# Nanobody variants against a PhnL family protein

The target is a bacterial PhnL family phosphonate transport ATP-binding protein.

Target sequence: MYRLRVENLSKTFVLHHQHGIRLPVLANASLEVESGECVVLHGHSGSGKSTLLRSLYANYLPDQGHIWVKHNDEWLDIVQAPARDVLAVRRQTIGWVSQFLRVIPRISALEVVMQPLLDLGVSRDVCEDKASMLLTRLNVPERLWNLAPSTFSGGEQQRVNIARGFIVDYPILLLDEPTASLDAKNSAAVVDLILEAKARGAAVVGIFHDESVRNQVADRLHNMATVEAKNDH

Starting nanobody, numbered sequentially along the chain: EVQLVESGGGLVQPGGSLTLSCAASGSIFNFYIMAWYRQAPGKKRELVAGITIDDITIYADSVKGRFTISRDNAKNSVYLQMNSLRAEDTAVYYCAVAEPSSEELGHWGQGTLVTVSS

In silico complex, binder last:
Amino acid sequence: MYRLRVENLSKTFVLHHQHGIRLPVLANASLEVESGECVVLHGHSGSGKSTLLRSLYANYLPDQGHIWVKHNDEWLDIVQAPARDVLAVRRQTIGWVSQFLRVIPRISALEVVMQPLLDLGVSRDVCEDKASMLLTRLNVPERLWNLAPSTFSGGEQQRVNIARGFIVDYPILLLDEPTASLDAKNSAAVVDLILEAKARGAAVVGIFHDESVRNQVADRLHNMATVEAKNDH
Amino acid sequence: EVQLVESGGGLVQPGGSLTLSCAASGSIFNFYIMAWYRQAPGKKRELVAGITIDDITIYADSVKGRFTISRDNAKNSVYLQMNSLRAEDTAVYYCAVAEPSSEELGHWGQGTLVTVSS
Repeated sequence: MYRLRVENLSKTFVLHHQHGIRLPVLANASLEVESGECVVLHGHSGSGKSTLLRSLYANYLPDQGHIWVKHNDEWLDIVQAPARDVLAVRRQTIGWVSQFLRVIPRISALEVVMQPLLDLGVSRDVCEDKASMLLTRLNVPERLWNLAPSTFSGGEQQRVNIARGFIVDYPILLLDEPTASLDAKNSAAVVDLILEAKARGAAVVGIFHDESVRNQVADRLHNMATVEAKNDH
Repeated sequence: EVQLVESGGGLVQPGGSLTLSCAASGSIFNFYIMAWYRQAPGKKRELVAGITIDDITIYADSVKGRFTISRDNAKNSVYLQMNSLRAEDTAVYYCAVAEPSSEELGHWGQGTLVTVSS
């Protein structure tokens, strides 16, 4: 059963500051991801992996193509969907784990992790229990839970970021090099979370530069097509 | 609020090298596009080099093969390695970034002066 279908996605970025320089990044990218499947985007630097992944979270408007997401048992094209529907998809259907935690000042690590589940209307007690369990599994010392992550090491910040990304059981997970800043022990904990998400039926799309992590989570590699850059004057 | 701070400018002889750095401060990371522009006295500001989050690069024809743009997303920084410098490279160099959801370069640094002279 498919949860995500990308149809002929094309994207060119235009630097509008006087000359309209064009940077073609994606040409006719297509991808289908099944429930419980982890697809890893594979290709060299400059192949558009991050652009494709971020487009799936509706961060960029493509020039052509469609992104079909299974949302509330119905197919929704997030390329054409109104902003309200995209926000609903981000809240309950698509989870995003970036390579780096976006730090919000004066918000504790525990509160950062709880927020996505709180936004779904889950009681604070349940959110706190799940957040505490995730922080424990990701080896975040309890002494840090009530501190703002701005004071943490990069690895600690990333583990908070991962906990936030896994607190909701998203049907679709987008993972942007989640273990890049982690040692082997903490990377293994993240692998376990990914495998559990797959076992629950999540469709996972990821970028992993670490071959060992990639080999443990990937069901298949999606090879990125090469796109030539050009200038329009 | 994003602030960009350029560094590395200075006086250099023709044929010399400089490395420009630009660090972004604030809570925004992973800028989709980071770029270097330059403006010589009496001329329009022009693109020197740009780099996307995917490391897709573009260079002005006048600097191809001499300049290299790179980025370090962990440090929220972009660099311009300038080799084989020429007098016509003399300009104020500006760092510019596009936010993750924008195709426009919405944030600009104050600039760093590069002078190539004997």

All structures and outcomes here are computed predictions, and none has been tested by experiment.

## CDR1 and the neighbouring loops

The edit N30->R gives a poorer predicted binder. In the starting nanobody, N30 of CDR1 rests against the target's F100, whereas with arginine the complex cannot be modelled reliably. The long, charged side chain may not fit where the small amide does. The starting sequence remains the working design.

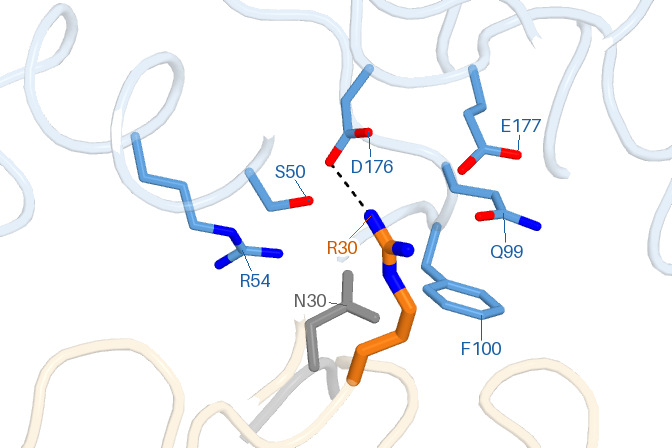
N30->R near target R54, Q99 and F100, with the old side chain gray, the new one orange and the target's residues blue. Dashes in these pictures mark polar contacts in a single prediction; the text follows the consensus of the predictions, so the two can differ.

Y32->N + I58->V is predicted to be neutral. In CDR1, Y32 lies against target F13, T51 and Y60 and hydrogen bonds to T51. Asparagine keeps both aromatic neighbours and bonds to target Y60 instead. In CDR2, valine at 58 still meets target L23 and exchanges N231 for I21. These trades may balance out, and neither edit is kept.

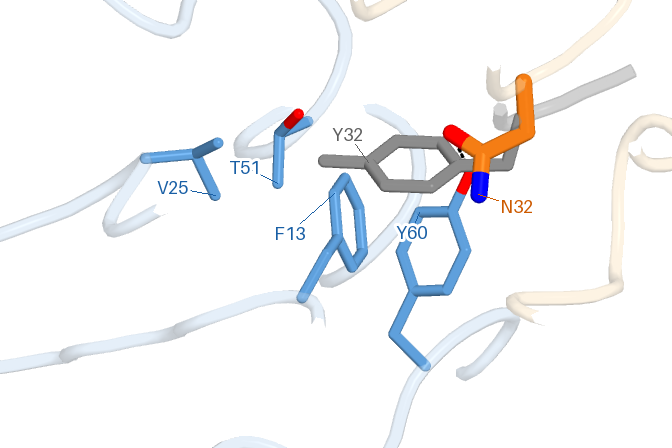
Y32->N with target F13, V25, T51 and Y60.

S101->G leaves predicted binding about the same. This CDR3 serine only grazes target N59 and Y60, as does glycine, so its hydroxyl seems to contribute little. Binder I58 also loses its contact with target N231, at no apparent cost. The working design keeps serine.

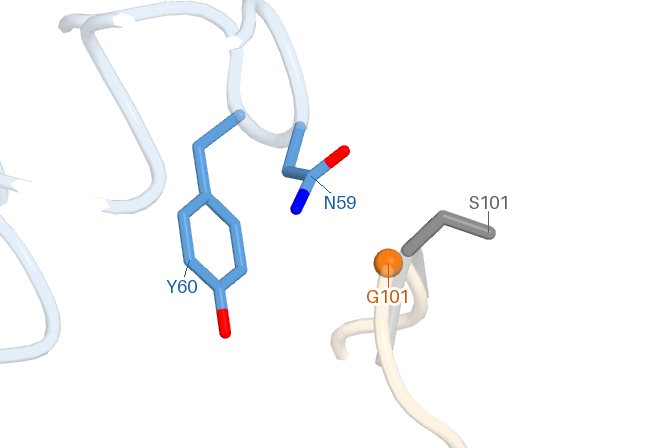
S101->G beside target N59 and Y60.

With S27->M, the modelled interaction gets weaker. S27 in CDR1 makes only glancing contact with target R102 and V103, yet the methionine variant has no dependable placement on the target. There may be too little room for a longer side chain, though no contacts are available to confirm this. The edit is dropped.

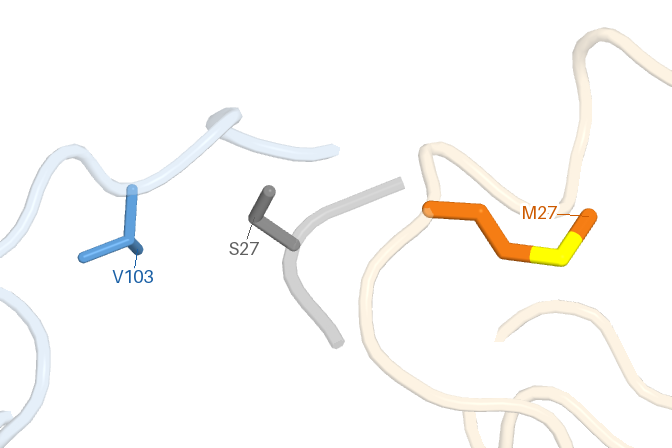
S27->M near target V103, with the variant overlaid on the working design's pose.

## Around the target's hydrophobic strands

I58->Y is level with the working design by the score. Isoleucine at this CDR2 position touches target L23 and N231, while tyrosine lies against L15 and I21. Elsewhere, binder I28 gains contact with target R102, and binder Y32 stops packing against target T51. One set of nonpolar contacts seems to substitute for another, and the edit is not carried forward.

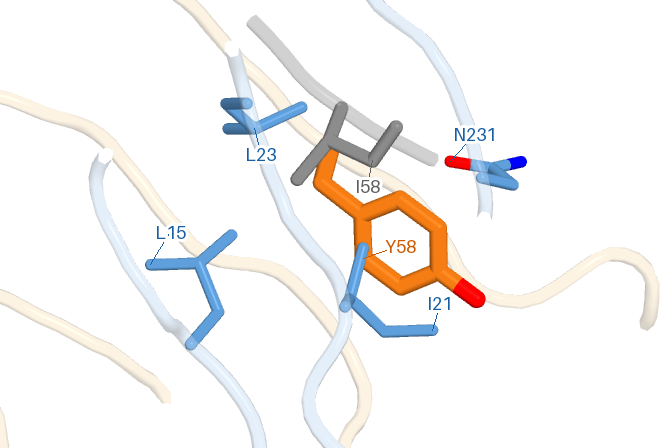
I58->Y among target L15, I21, L23 and N231.

For Y32->F, predicted binding is essentially unchanged. Removing the hydroxyl removes the hydrogen bond to target T51, but the ring still sits against F13, T51 and Y60, and binder L105 picks up target L15. That hydrogen bond appears dispensable in this setting. The working design stays as it is.

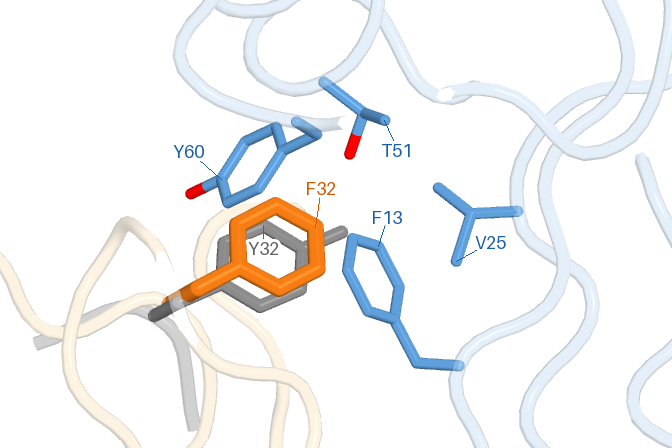
Y32->F with target F13, V25, T51 and Y60.

The CDR3 edit L105->H is predicted to be neutral. Leucine only brushes target H17, and histidine finds no lasting partner. Elsewhere, the backbone of binder S27 bonds to target R102 and binder P100 settles against target F13 and Y60, while binder E103 loses its salt bridge to target K11. The gains may offset the loss. Leucine is retained.

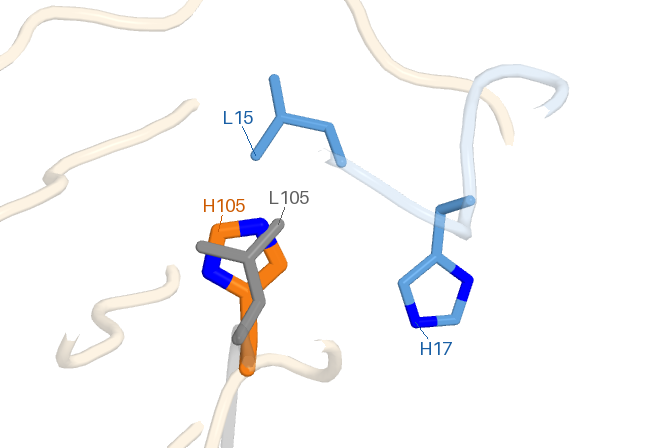
L105->H near target L15 and H17.

Combining N30->R + S101->G makes predicted binding weaker. The contact between binder N30 and target F100 gives way to a complex too uncertain to interpret. Since the glycine edit alone is neutral and the arginine edit alone has this same effect, arginine is the likely cause. Both are set aside.

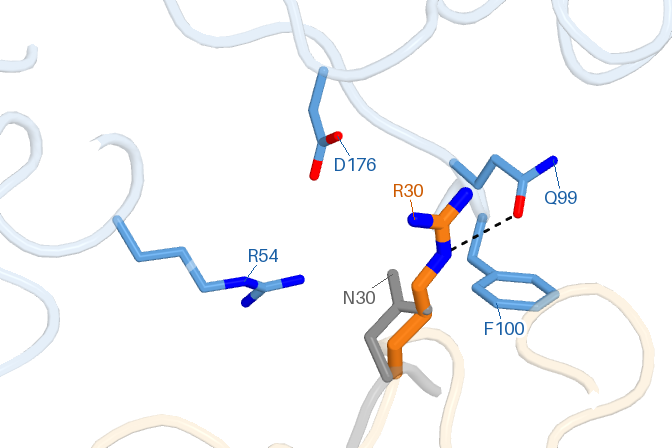
N30->R with target R54, Q99, F100 and D176.

## CDR2 and the surface around target F100

I56->L yields a comparable predicted binder. Isoleucine in CDR2 contacts target V25 and G46. Leucine shifts to L23 and V25, while binder D54 gains packing against target G46. This nonpolar patch seems to accept either branching pattern, and the working design keeps isoleucine.

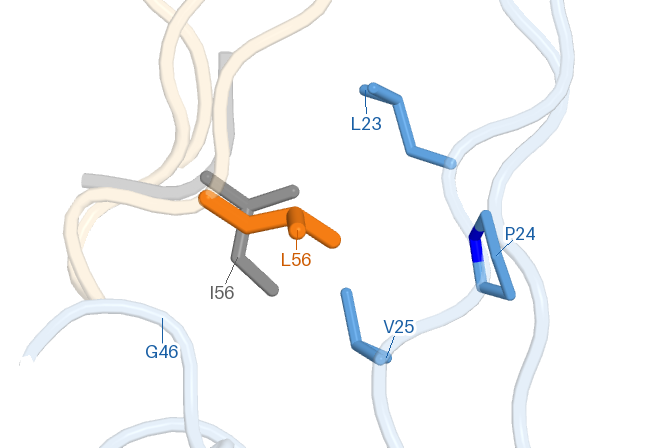
I56->L beside target L23, P24, V25 and G46.

With F29->R + I58->A, the modelled interaction gets stronger. F29 in CDR1 has no stable target contact, but arginine lies against target F100, a plausible pairing because its flat, charged end suits an aromatic ring. Alanine at 58 keeps target L23 and gives up N231. Binder L47 also reaches target L15, and binder E103 gains contact with target Y60 and a hydrogen bond to the L61 backbone. Neither edit is tested alone, so the credit belongs to the pair, and both enter the working design.

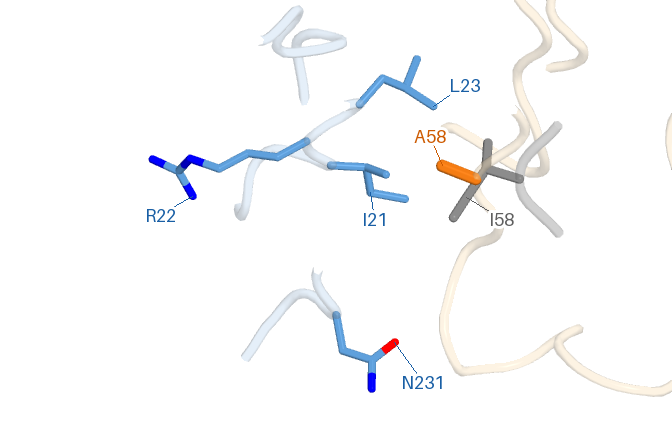
I58->A with target I21, R22, L23 and N231.

T57->A is predicted to be beneficial. Threonine at this CDR2 position skims target L23, and alanine skims L23 and N231, so the local contacts do not explain the gain. A hydrogen bond does appear between binder S27 and the backbone of target V103, perhaps reflecting a small shift in how the nanobody sits. The edit is carried forward.

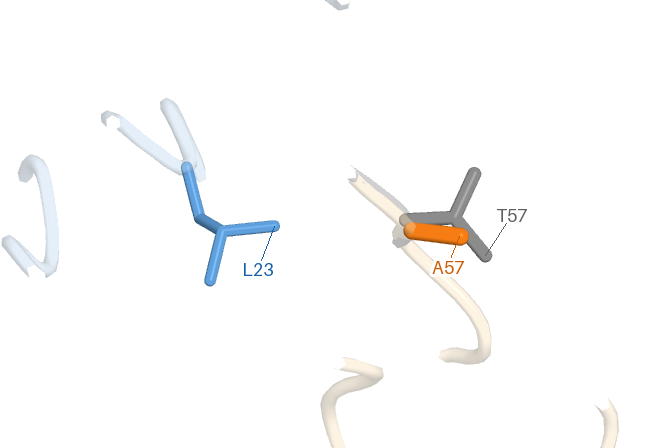
T57->A next to target L23.

## The loops facing target Y60 and S45

P100->T produces a far poorer predicted binder. In the working design, this CDR3 proline rests on target F100 and hydrogen bonds through its backbone to target Y60. Threonine holds no steady contact. The losses extend across the binder's loops, as S27, I53 and E103 give up contacts with target V103, R54 and Y60, respectively. Proline's ring restricts the backbone and probably holds CDR3 in a shape that supports the wider interface. Proline stays.

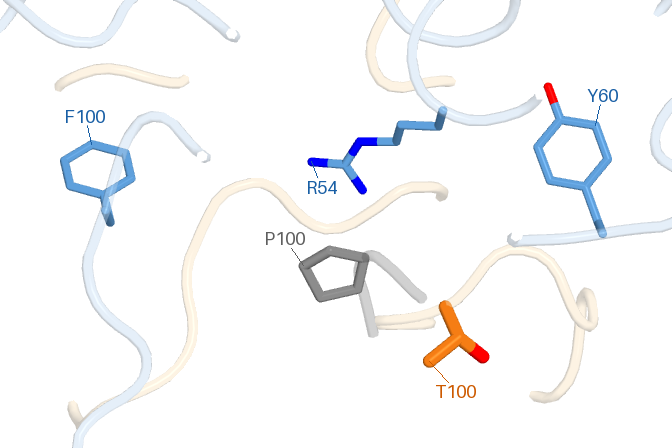
P100->T among target R54, Y60 and F100.

For Y32->Q + D55->Q, predicted binding is far stronger. Y32 in the working design lies against target T51 and Y60. Glutamine contacts F13 and Y60 and hydrogen bonds to T51, R54 and Y60, suggesting that a flexible amide, able to both donate and accept, suits this partly polar site. In CDR2, D55 bonds to target S45, which glutamine only grazes. Binder D54 gains contact with target V25, and binder S27 loses its bond to target V103. The new network makes position 32 a tempting explanation, but no variant separates the edits. Both join the working design.

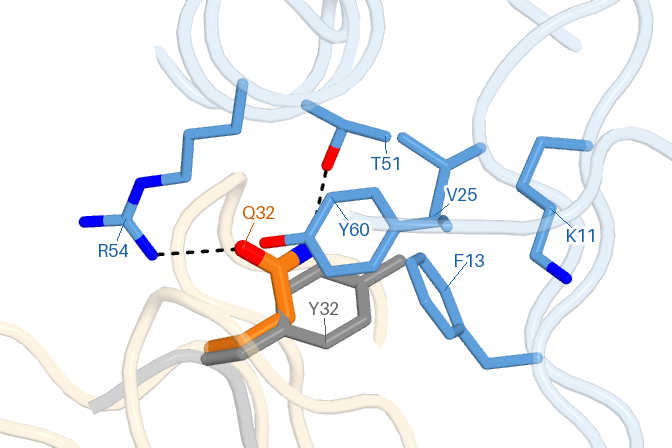
Y32->Q with target F13, T51, R54 and Y60.

Y59->D + E103->K is predicted to be strongly deleterious. Position 59 in CDR2 hardly meets target I21 with either side chain. E103 in CDR3, however, forms a salt bridge with target K11, lies against F13 and Y60, and bonds to the L61 backbone, and lysine keeps none of this. Binder N30, I53 and A58 also lose contacts with target Q99, S50 and L23, respectively. Placing a positive charge near target K11 is a plausible cause, although the edit at 59 may contribute. Neither is kept.

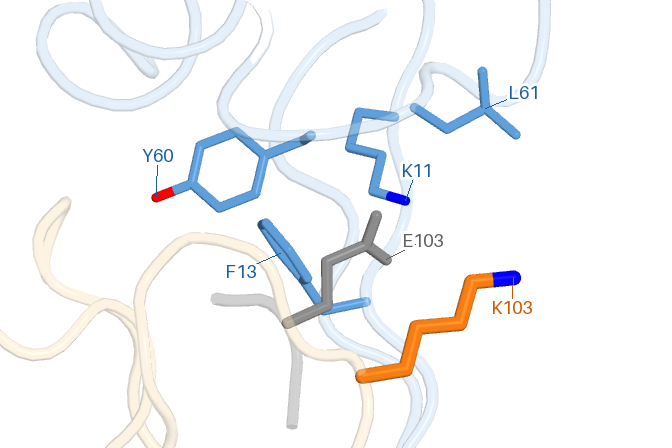
E103->K near target K11, F13, Y60 and L61.

## The rim of the interface

R29->W + Q55->Y is inferior by the score. Tryptophan contacts target F100 as arginine does, and tyrosine, like glutamine, only brushes target S45. The losses lie elsewhere: binder I56 leaves target P24, binder E99 loses its salt bridge to target R102, and binder E103 loses its bond to the target's L61 backbone. The bulky rings may nudge the nanobody out of position. The working design is unchanged.

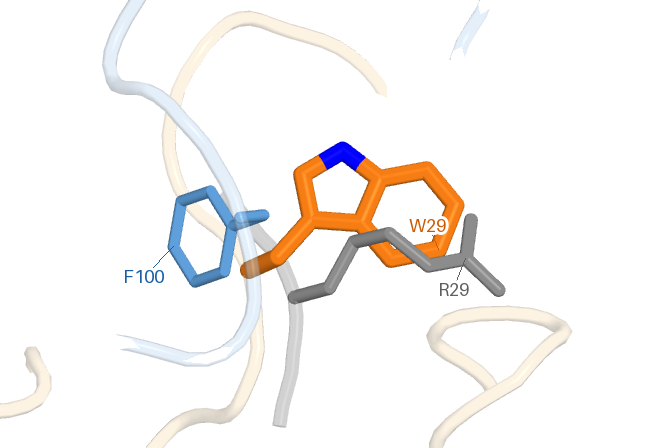
R29->W beside target F100.

The modelled interaction gets weaker with R29->Y + Q55->E. Position 29 still meets target F100, and position 55 remains at the fringe of target S45. However, binder I56 loses target L23 and P24, and binder E103 again loses its bond to target L61. This variant and the previous one both remove R29, which suggests that touching target F100 is not all that matters, but both also alter position 55. The pair is dropped.

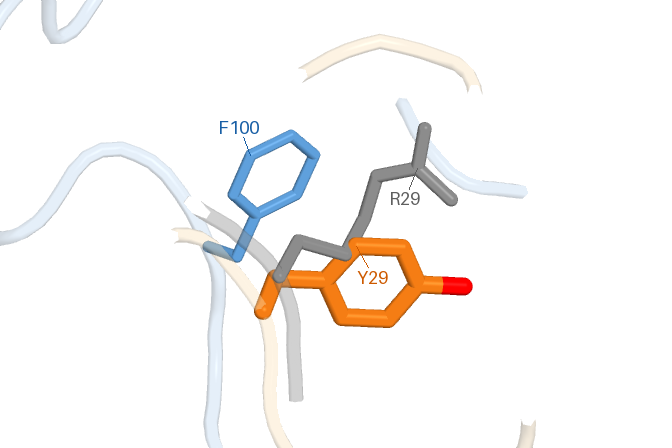
R29->Y beside target F100.

S102->T is predicted to be deleterious. Both side chains at this CDR3 position make only slight contact with target Y60, but the neighbouring binder E103 loses its hydrogen bond to the target's L61 backbone. Threonine branches close to the main chain and may bend the loop enough to displace that glutamate. Serine is retained.

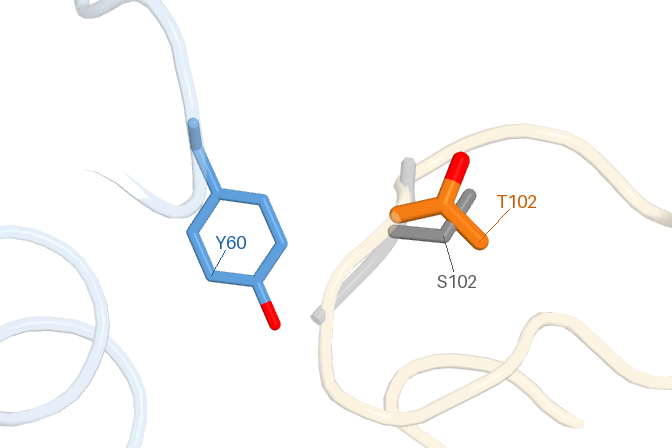
S102->T next to target Y60.

## The whole interface

The best design overall carries F29->R + Y32->Q + D55->Q + T57->A + I58->A. It is a far better predicted binder than the starting nanobody, and its interface is modelled with confidence.

Final sequence: EVQLVESGGGLVQPGGSLTLSCAASGSIRNFQIMAWYRQAPGKKRELVAGITIDQIAAYADSVKGRFTISRDNAKNSVYLQMNSLRAEDTAVYYCAVAEPSSEELGHWGQGTLVTVSS

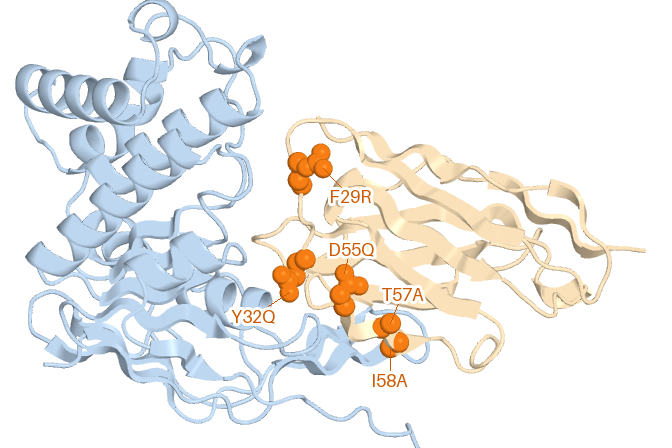
The final complex, with the target pale blue, the binder pale orange and the side chains that differ from the start as orange spheres.

Around target T51, R54 and Y60, the predictions favor glutamine at binder position 32, tested together with glutamine at 55. In CDR3 they favor proline at 100, serine at 102 and an acidic side chain at 103 that reaches both target K11 and the L61 backbone. Loss of that backbone bond recurs among the poorer predicted binders.

In CDR2, the modelled D54 hydrogen bonds to the backbone of target K49, S50 and T51. A small carboxylate seems well suited there, although no variant tests it. The nonpolar surface around target L23 and V25 takes isoleucine or leucine at binder position 56, while alanine is favored at 57 and suffices at 58. Near target F100, the predictions favor asparagine at binder position 30 and arginine at 29, the latter judged only alongside other edits.

The predictions argue against methionine at binder position 27, arginine at 30, and threonine at 100 or 102. They also disfavor lysine at 103 paired with aspartate at 59, and the tested pairings of an aromatic residue at 29 with tyrosine or glutamate at 55. Even positions that hardly touch the target deserve care, because an edit there can cost modelled contacts elsewhere.